How does a small helical protein hold on to a surface that is both oily and charged? The target here, a flavodoxin-like domain-containing protein from Pseudomonadota, poses that problem with a helix in which leucines sit among glutamines and glutamates, flanked by a threonine-rich loop and a strand. Nonpolar groups favor burial, while polar ones need partners to replace the water they give up. Every structure and outcome below is computed, and none rests on measurement.

The target's sequence is: MKLAILVGTMTGTAQLCAQEIELALDGDGVQVETLMMDKLHPSVFARRERVYLICTSTYGQGDVPDNAKAFYQALCSERPGLGGVRYGVFGLGDRTYVETFNFGGKRFDDILSELGAERIGERYTHDASSGTLPEELAVEWARKWLEKVRERLSQPA

The starting design, a 67-residue minibinder, is: QSEEKRRKKRIAKRYVKYFKKKAKKKGNPEMEEKAIKKFEAYLEKVEDDDVTPEAMFKFFEKLLEQL

A model of the two together, with the target as the first chain:
């Protein structure tokens, strides 16, 4: 199984979470690659044999992080067909921003599903105001999510 | 304060562990050793000052680019 973790971050927290997930999941028949979104174009999804994990923070009033803007804008403007793409979302936010909580992850979820991709499982929506550290929670979530991925991939199309 | 310092040390150890794994996959153990020494020296110089998790991330990201 191949997994690509796509990272949007301002301050490095989402990258730290992605690194923890990679360390925990890589091996035993799972190949994990972590890619920063500032290096990506929507053509990253061309490899349908991979599963994707969007790992992103939320910036300001609900924007994607600066390093994710070009990648997100290209998805919205070029609108590639993403049929057969499977993904999950690990999002960071803060509930003190009531109207835009976790919008960084939500924006990617919305555009990917609109373009035909299938989300596996629910979005993870971390709340910084909870006082919990997302890098300490990321591995447990990712292991449960990987079980859902395996279950989905074992089903007929 | 001491809880924040403990968290920064845990984050630094996580970055070192990740860097070692990536360097091993690239097959460049000499670069691994040099980069880890630079990261540890960075942390030692600013351990009690304004070293934030963000500053550590930016420093570590530059080290990863050298692989």
């Amino acid at each position: 199984m191949k997994l690509a973790i796509l990272v949007g971050t301002m301050t490095g927290t989402a990258q730290l979470c992605a690194q923890e997930i990679e360390l925990a999941l890589d091996g035993d028949g799972v190949q994990v690659e972590t890619l920063m979104m500032d290096k990506l174009h929507p053509s990253v999804f061309a490899r349908r044999e991979r599963v994707y994990l969007i790992c992103t923070s939320t910036y300001g009033q609900g924007d994607v992080p600066d390093n994710a803007k070009a990648f997100y804008q290209a998805l919205c403007s070029e609108r590639p067909g993403l049929g057969g793409v499977r993904y999950g979302v690990f999002g960071l936010g803060d509930r003190t921003y009531v109207e835009t909580f976790n919008f960084g992850g939500k924006r990617f979820d919305d555009i990917l599903s609109e373009l035909g991709a299938e989300r596996i499982g629910e979005r993870y929506t971390h709340d910084a105001s909870s006082g919990t550290l997302p890098e300490e929670l990321a591995v447990e979530w990712a292991r449960k999510w990987l079980e859902k991925v395996r279950e989905r991939l074992s089903q007929p199309a | 304060q001491s809880e924040e310092k403990r968290r920064k040390k845990r984050i630094a150890k996580r970055y070192v562990k990740y860097f070692k794994k990536k360097a091993k996959k690239k097959g460049n153990p000499e670069m691994e050793e040099k980069a880890i020494k630079k990261f540890e020296a960075y942390l030692e110089k600013v351990e009690d000052d304004d070293v934030t998790p963000e500053a550590m991330f930016k420093f570590f990201e530059k080290l990863l680019e050298q692989l």

The binder's first helix lies along the target's helix, while its third helix meets the loop around the target's Thr11. Every substitution is made in the binder, and each design is compared with the current lead, initially the starting sequence.

Is a gain, a loss or no change predicted from Tyr18 to Leu? A loss. From the first helix, the tyrosine rests against the target's Gln19, Glu22 and Leu23 and hydrogen-bonds to Glu22. Leucine, shorter and without a hydroxyl, no longer reaches Glu22. The binder's Glu54 and Phe57 also lose touch with the target's Thr11, and Phe57 with Thr9, so the cost may extend across the interface.

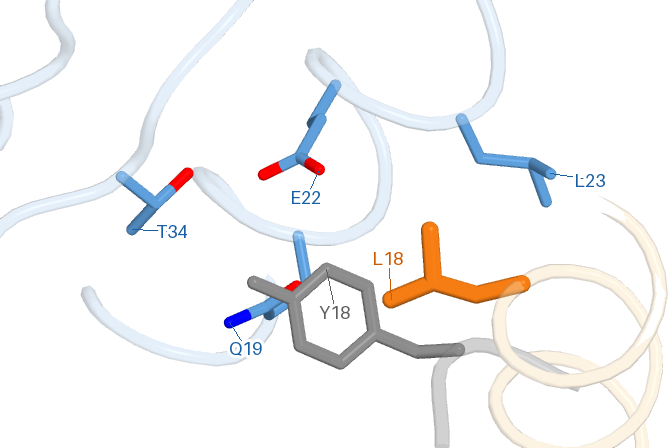
Tyr18 to Leu beside the target's Gln19, Glu22 and Leu23, with the old side chain gray, the new one orange and target residues blue. Throughout, dashed lines are the polar contacts of just the one model drawn; the discussion ignores those that don't recur across predictions.

Does Lys25 to Arg help, hurt or leave predicted binding alone? It helps. Both side chains form a salt bridge from the first helix to Asp26, in a target loop, so the contacts do not explain the difference. Arginine's broad guanidinium group may simply offer more ways to hydrogen-bond. The design with Arg25 becomes the current lead.

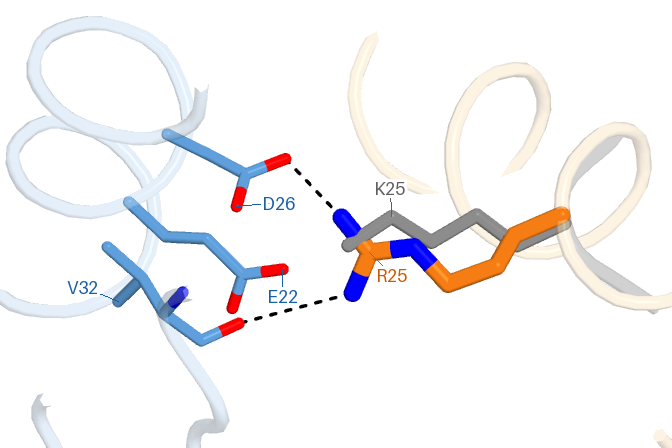
Lys25 to Arg, with the target's Glu22, Asp26 and Val32.

Does Tyr15 to Asn represent an improvement in predicted binding? No, a large regression. In the current lead this first-helix tyrosine leans on the target's Gln19; with asparagine, the binder cannot be placed reliably. Asparagine is a poor helix former and might unsettle the helix, but there are no dependable contacts to check that against.

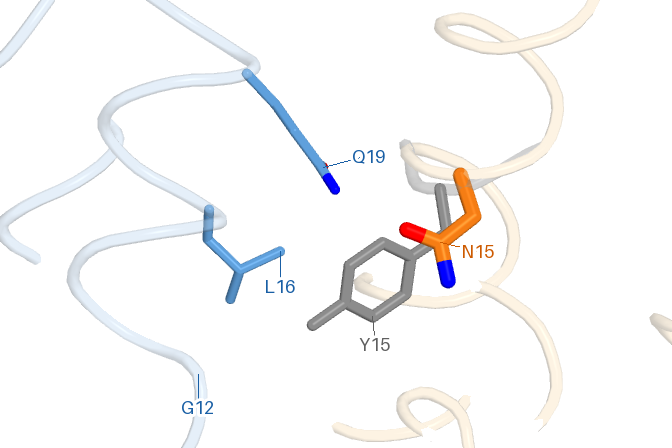
Tyr15 to Asn, with the target's Gly12, Leu16 and Gln19.

What is expected from Glu54 to Lys: gain, loss or no change? A loss. This third-helix position touches the target's Thr11 with either side chain, so no broken contact accounts for it. The substitution reverses a charge, and a positive group may be less welcome by this loop.

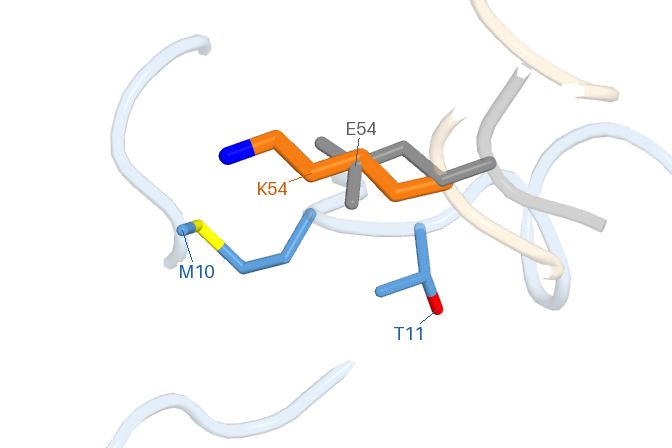
Glu54 to Lys, with the target's Met10 and Thr11.

How does Glu61 to Met rate in the model: helpful, harmful or neutral? Helpful. The glutamate, on the third helix, only grazes Met36 on the target's strand. Methionine settles against both Met36 and the target's Gln15. A flexible, nonpolar chain probably suits this spot because it can be buried without the cost of stripping water from a charge. Met61 joins Arg25 in the current lead.

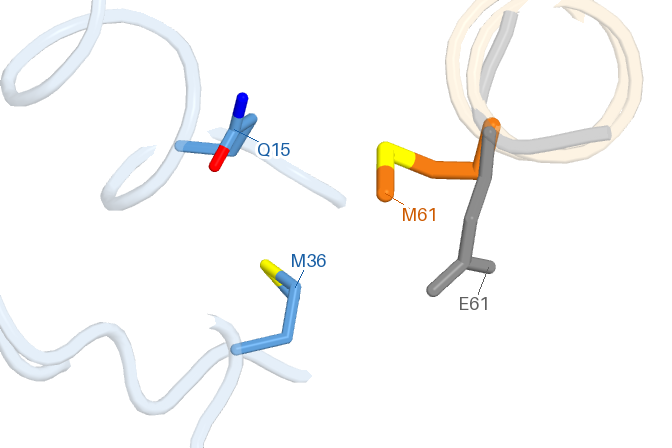
Glu61 to Met, with the target's Gln15 and Met36.

Do Tyr18 to Phe and Leu64 to Phe together improve predicted binding? No; it is about the same, and neither is kept. Phe18 preserves the ring's contacts with the target's Gln19, Glu22 and Leu23 but cannot hydrogen-bond to Glu22. On the third helix, Leu64 brushes the target's Gln15, whereas Phe64 finds no lasting partner. The binder's Phe57 picks up the target's Met36, which might offset the missing bond.

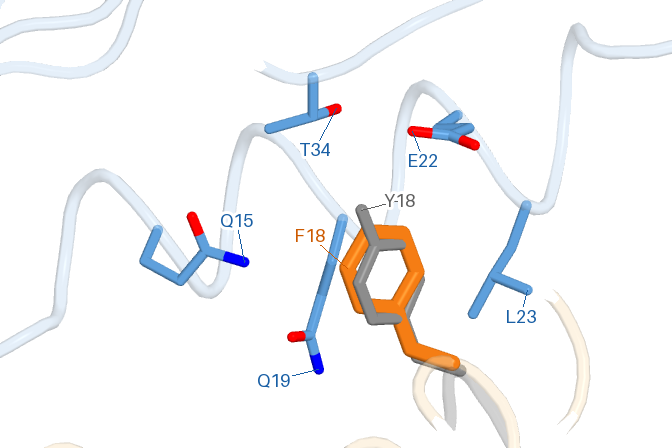
Tyr18 to Phe, with the target's Gln15, Gln19, Glu22, Leu23 and Thr34.

Should Tyr18 to Phe alone bring a gain, a loss or no change? A large predicted loss. The ring again lies against the target's Gln19, Glu22 and Leu23, and the only contact to go is the hydrogen bond to Glu22. That suggests the hydroxyl matters here, yet the same bond is missing at no evident cost when Phe64 is present. Its value seems to depend on the rest of the binder.

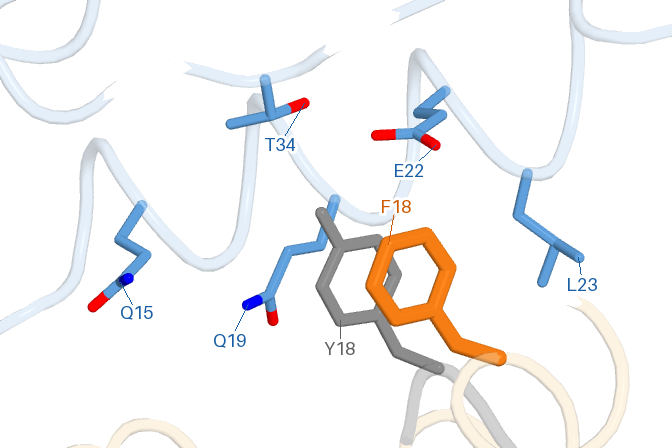
Tyr18 to Phe, with the target's Gln19, Glu22 and Leu23.

Is Leu64 to Phe alone predicted to help, hurt or be neutral? It is roughly neutral, and Leu64 stays. The faint contact with the target's Gln15 disappears, while the target's Met36 trades the binder's Met61 for Phe57. The larger ring appears to rearrange its neighbors without adding any grip of its own.

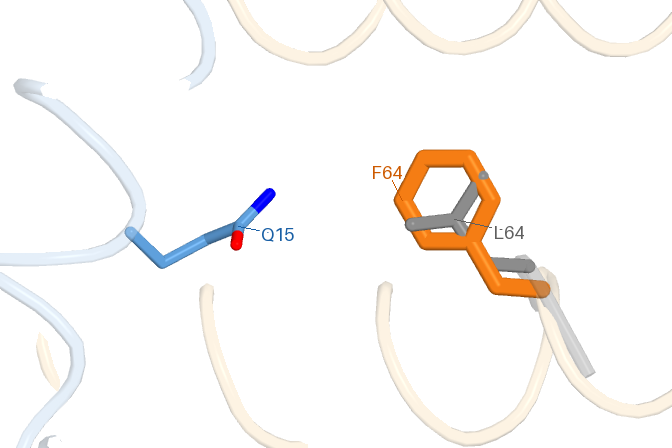
Leu64 to Phe, with the target's Gln15.

Does the Phe57 to Leu variant bind better in the model? No, far worse. Phenylalanine on the third helix covers the target's Thr9, Thr11, Gly12 and Gln15, where loop meets helix. Leucine instead lies against Gln15, Leu16 and Gln19, and the whole binder shifts. New hydrogen bonds form, from its Lys21 to the target's Asp26 backbone and from its Glu54 to the target's Thr13, but its Ile11, Tyr15 and Lys17 lose their hold on the target's helix. A flat ring can lie close over a glycine, which has no side chain, and that fit probably fixes the binder's position.

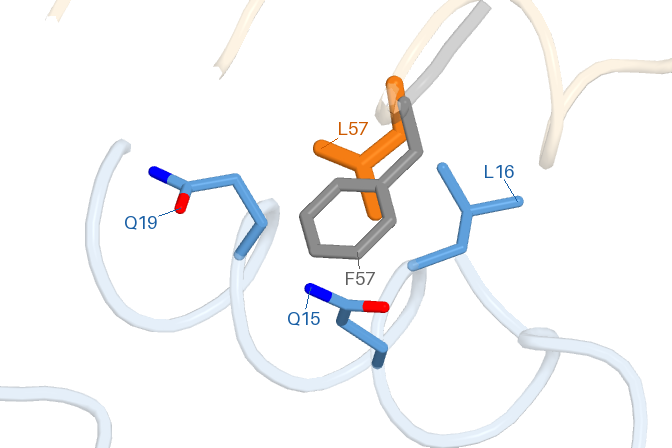
Phe57 to Leu, with the old binder laid onto the new pose beside the target's Gln15, Leu16 and Gln19.

Does the model give a gain, a loss or no change for Phe57 to Leu combined with Leu64 to Phe? A large loss. No trustworthy binding arrangement emerges. Since Leu57 alone is very damaging and Phe64 alone is neutral, the missing ring over the target's loop is the likely cause, and a ring farther along the third helix does not replace it.

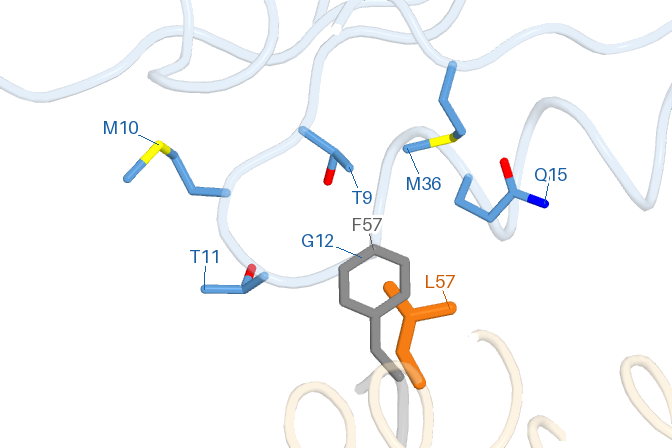
Phe57 to Leu, with the variant laid onto the earlier design's pose beside the target's Thr9, Thr11, Gly12 and Gln15.

Is Tyr15 to Gln expected to help, hurt or make no difference? It hurts. In the current lead the tyrosine lies against the target's Leu16 and Gln19. Glutamine hydrogen-bonds to Gln19 but gives up that packing. A new hydrogen bond need not be a net gain, since both amides could otherwise bond to water.

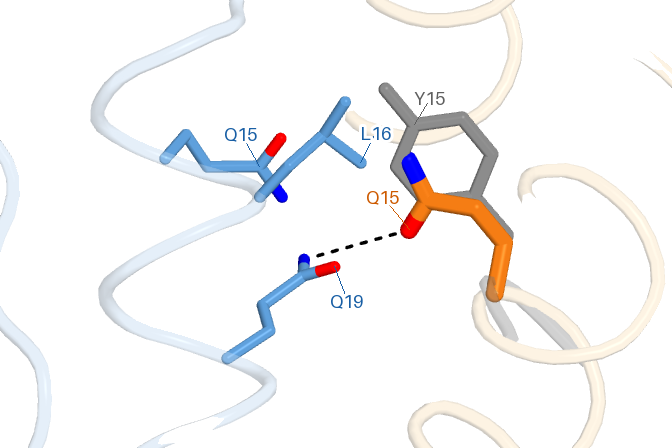
Tyr15 to Gln, with the target's Gln15, Leu16 and Gln19.

Does Arg7 to Val improve the predicted binding? No, it is a regression. Early in the first helix, arginine lays its long chain against the target's Leu133 and pairs its charge with Glu135. Valine, short and uncharged, holds neither. Far along the same helix, a hydrogen bond that the current lead makes from Arg25 to the backbone of the target's Val32 also disappears.

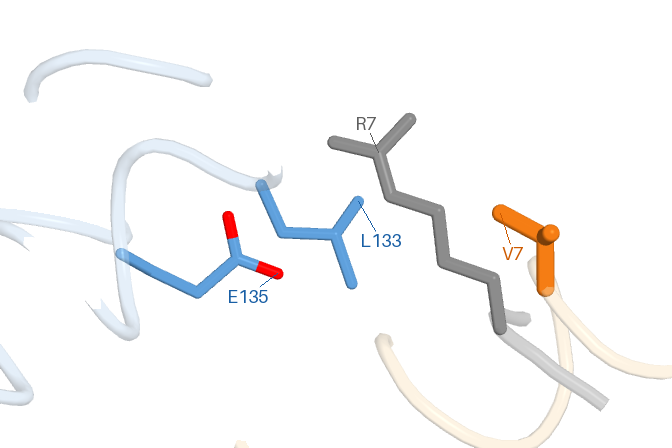
Arg7 to Val, with the target's Leu133 and Glu135.

Is the forecast for Arg7 to Asn a gain, a loss or no change? A loss. Asparagine likewise fails to hold the target's Leu133 and Glu135, and the binder's Arg25 again lets go of the target's Val32. The binder's Arg14 gains contact with the target's Leu16 and Glu135 without making up the deficit. With polar and nonpolar replacements both falling short, position 7 seems to need reach, positive charge or both.

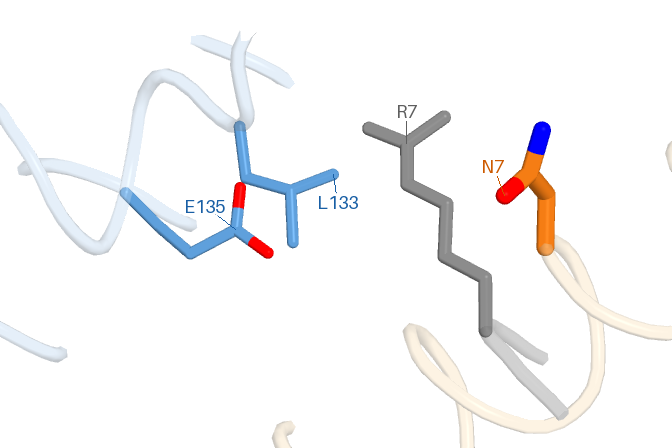
Arg7 to Asn, with the target's Leu133 and Glu135.

How does the model rate Arg14 to Phe: helpful, harmful or neutral? Harmful. This first-helix arginine forms a salt bridge with the target's Glu20. Phenylalanine spreads over Leu16, Gln19, Glu20 and Leu23 but cannot pair with the acid. The binder's Arg10 takes over Glu20 and abandons the target's Glu136, while its Arg25 loses the target's Val32 and its Phe57 loses Thr9. Broader local packing apparently does not repay these disruptions.

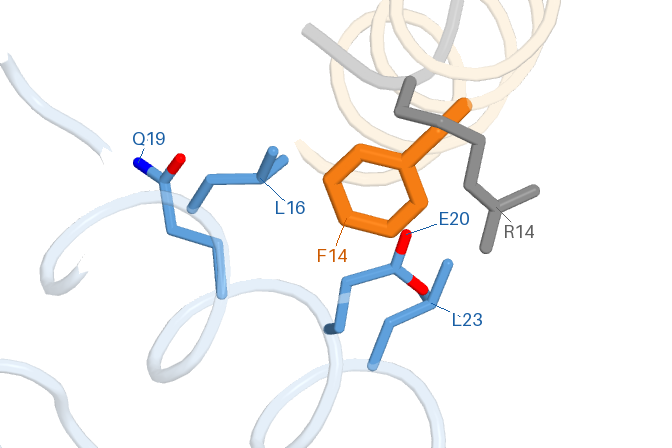
Arg14 to Phe, with the target's Leu16, Gln19, Glu20 and Leu23.

Is Glu65 to Ile an improvement in predicted binding? No, a large regression, leaving the binder without a reliable placement. The glutamate, late in the third helix, makes only glancing contact with the target's Lys39, too little to explain the result. Lost charge attraction or the poorer helix-forming tendency of isoleucine could contribute.

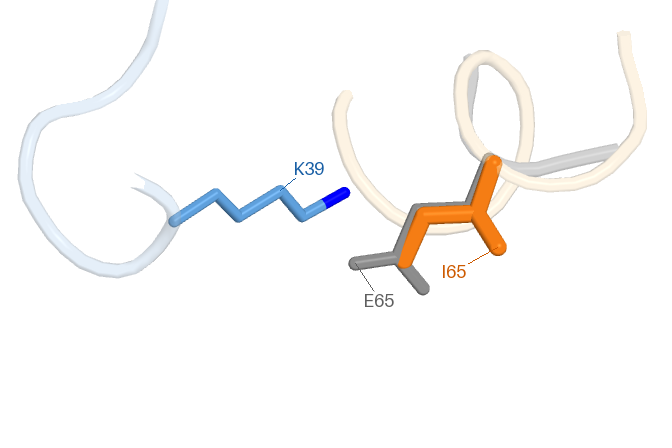
Glu65 to Ile, with the variant laid onto the earlier design's pose near the target's Lys39.

Is a gain, a loss or no change computed for Tyr15 to Ser? Essentially no change, so the current lead stands. Serine only skims the target's Leu16 and Gln19, and the binder's Arg10 loses its salt bridge to the target's Glu136. The tyrosine's packing is therefore dispensable, and its removal cannot by itself explain the asparagine and glutamine results. The contacts leave unclear why serine is better tolerated.

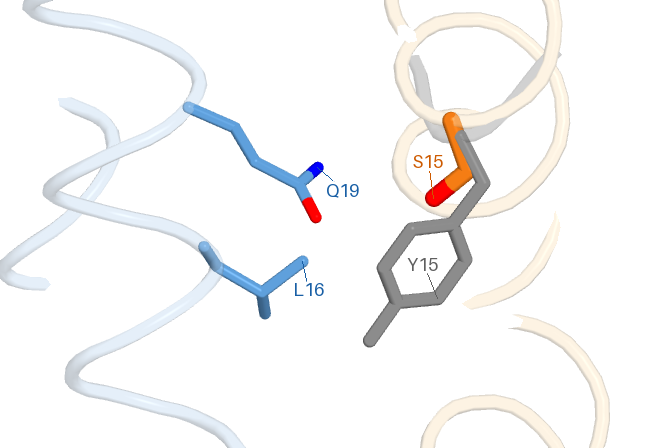
Tyr15 to Ser, with the target's Leu16 and Gln19.

Does Phe60 to Tyr help, hurt or prove neutral in the prediction? It hurts greatly, and the model finds no convincing complex. This third-helix phenylalanine scarcely reaches the target's Gln19. It may serve mainly in the binder's own packing, where an added hydroxyl could be hard to accommodate, though the target contacts cannot settle this.

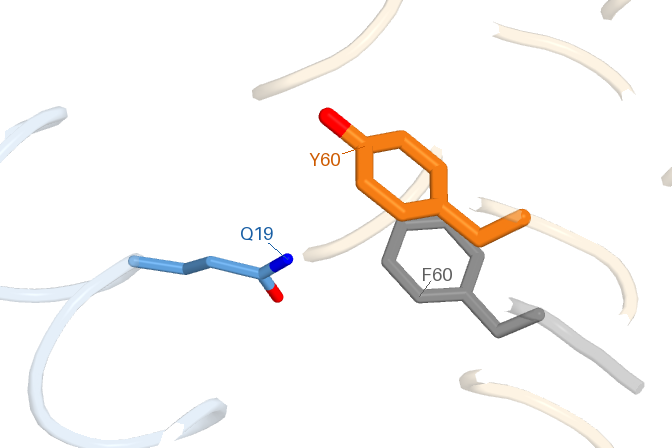
Phe60 to Tyr, with the target's Gln19.

Does the Glu54 to Gln variant improve on the current lead? No, it is a predicted regression. Glutamine still touches the target's Thr11. Elsewhere, the binder's Arg14 gains contacts with the target's Leu16, Gln19 and Glu135, while its Arg25 loses Asp26 and Val32. Glutamine nearly matches glutamate in shape, so this result and the lysine one both suggest that the negative charge matters, although it has no salt bridge to the target.

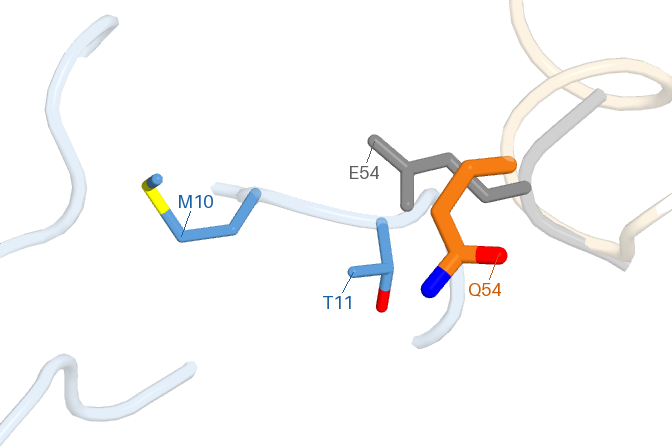
Glu54 to Gln, with the target's Met10 and Thr11.

Is a gain, a loss or no change predicted from Tyr15 to Gln together with Tyr18 to Phe? A gain, and both enter the current lead. The binder's Gln15 leaves the target's Leu16 and just brushes Gln19. Phe18 keeps the ring against the target's Gln19, Glu22 and Leu23, without the hydrogen bond, and the binder's Phe57 adds contact with the target's Met36. Each substitution is harmful alone, so the benefit belongs to the pair. Trimming neighboring side chains together may let the helices settle differently, but the contacts do not fully explain it, since Phe57 also reaches Met36 in neutral designs.

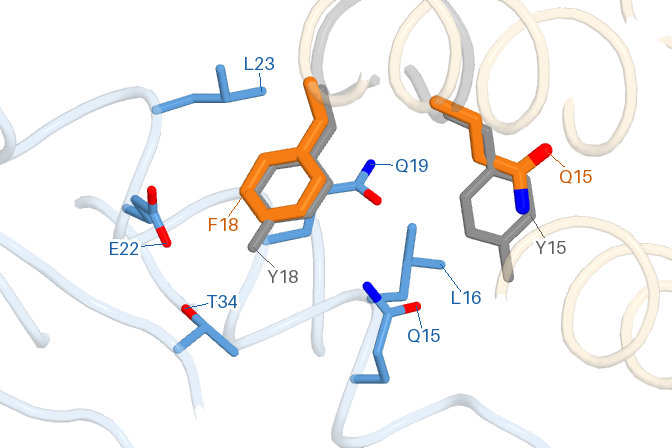
Tyr15 to Gln and Tyr18 to Phe, with the target's Gln15, Leu16, Gln19, Glu22 and Leu23.

This last design is the best overall, carrying Gln15, Phe18, Arg25 and Met61. It is predicted to bind far better than the starting design, and its interface is modelled with confidence.

Its sequence is: QSEEKRRKKRIAKRQVKFFKKKAKRKGNPEMEEKAIKKFEAYLEKVEDDDVTPEAMFKFFMKLLEQL

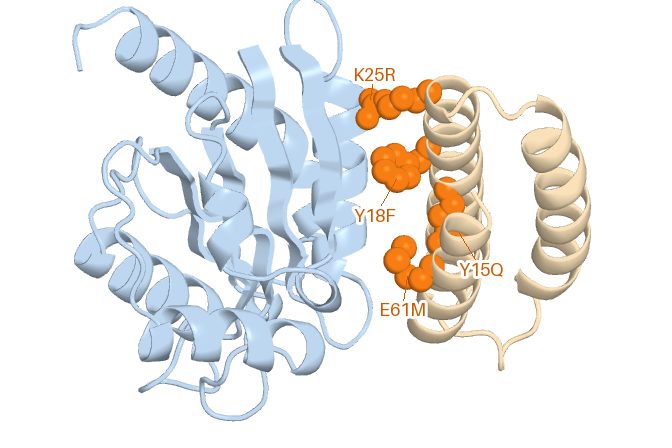
The whole final complex, with the target pale blue, the binder pale orange and side chains that differ from the start as orange spheres.

What, then, does this target want? The predictions favor long, positively charged side chains along the binder's first helix, facing the target's acids: Arg7 for Glu135, Arg14 for Glu20, Lys21 for Asp26, Lys22 for Glu22, and Arg25 for Glu22, Asp26 and the Val32 backbone. Among these, the binder's Ile11 and Lys17 cover the target's Leu16 and Leu23, and an aromatic ring at binder position 18 spans the target's Gln19, Glu22 and Leu23. On the third helix, they favor Phe57 over the target's Thr9, Thr11 and Gly12, a flexible nonpolar Met61 against the target's Gln15 and Met36, and an acidic Glu54 beside its Thr11.

The predictions disfavor replacing the ring at binder position 18 or 57 with leucine, giving up the charge at 7, 14 or 54, and placing asparagine at 15. They also warn against Tyr60 and Ile65, even though the residues these replace hardly meet the target. Binder positions 15 and 18 are best chosen together, since glutamine and phenylalanine there are favored as a pair and disfavored singly.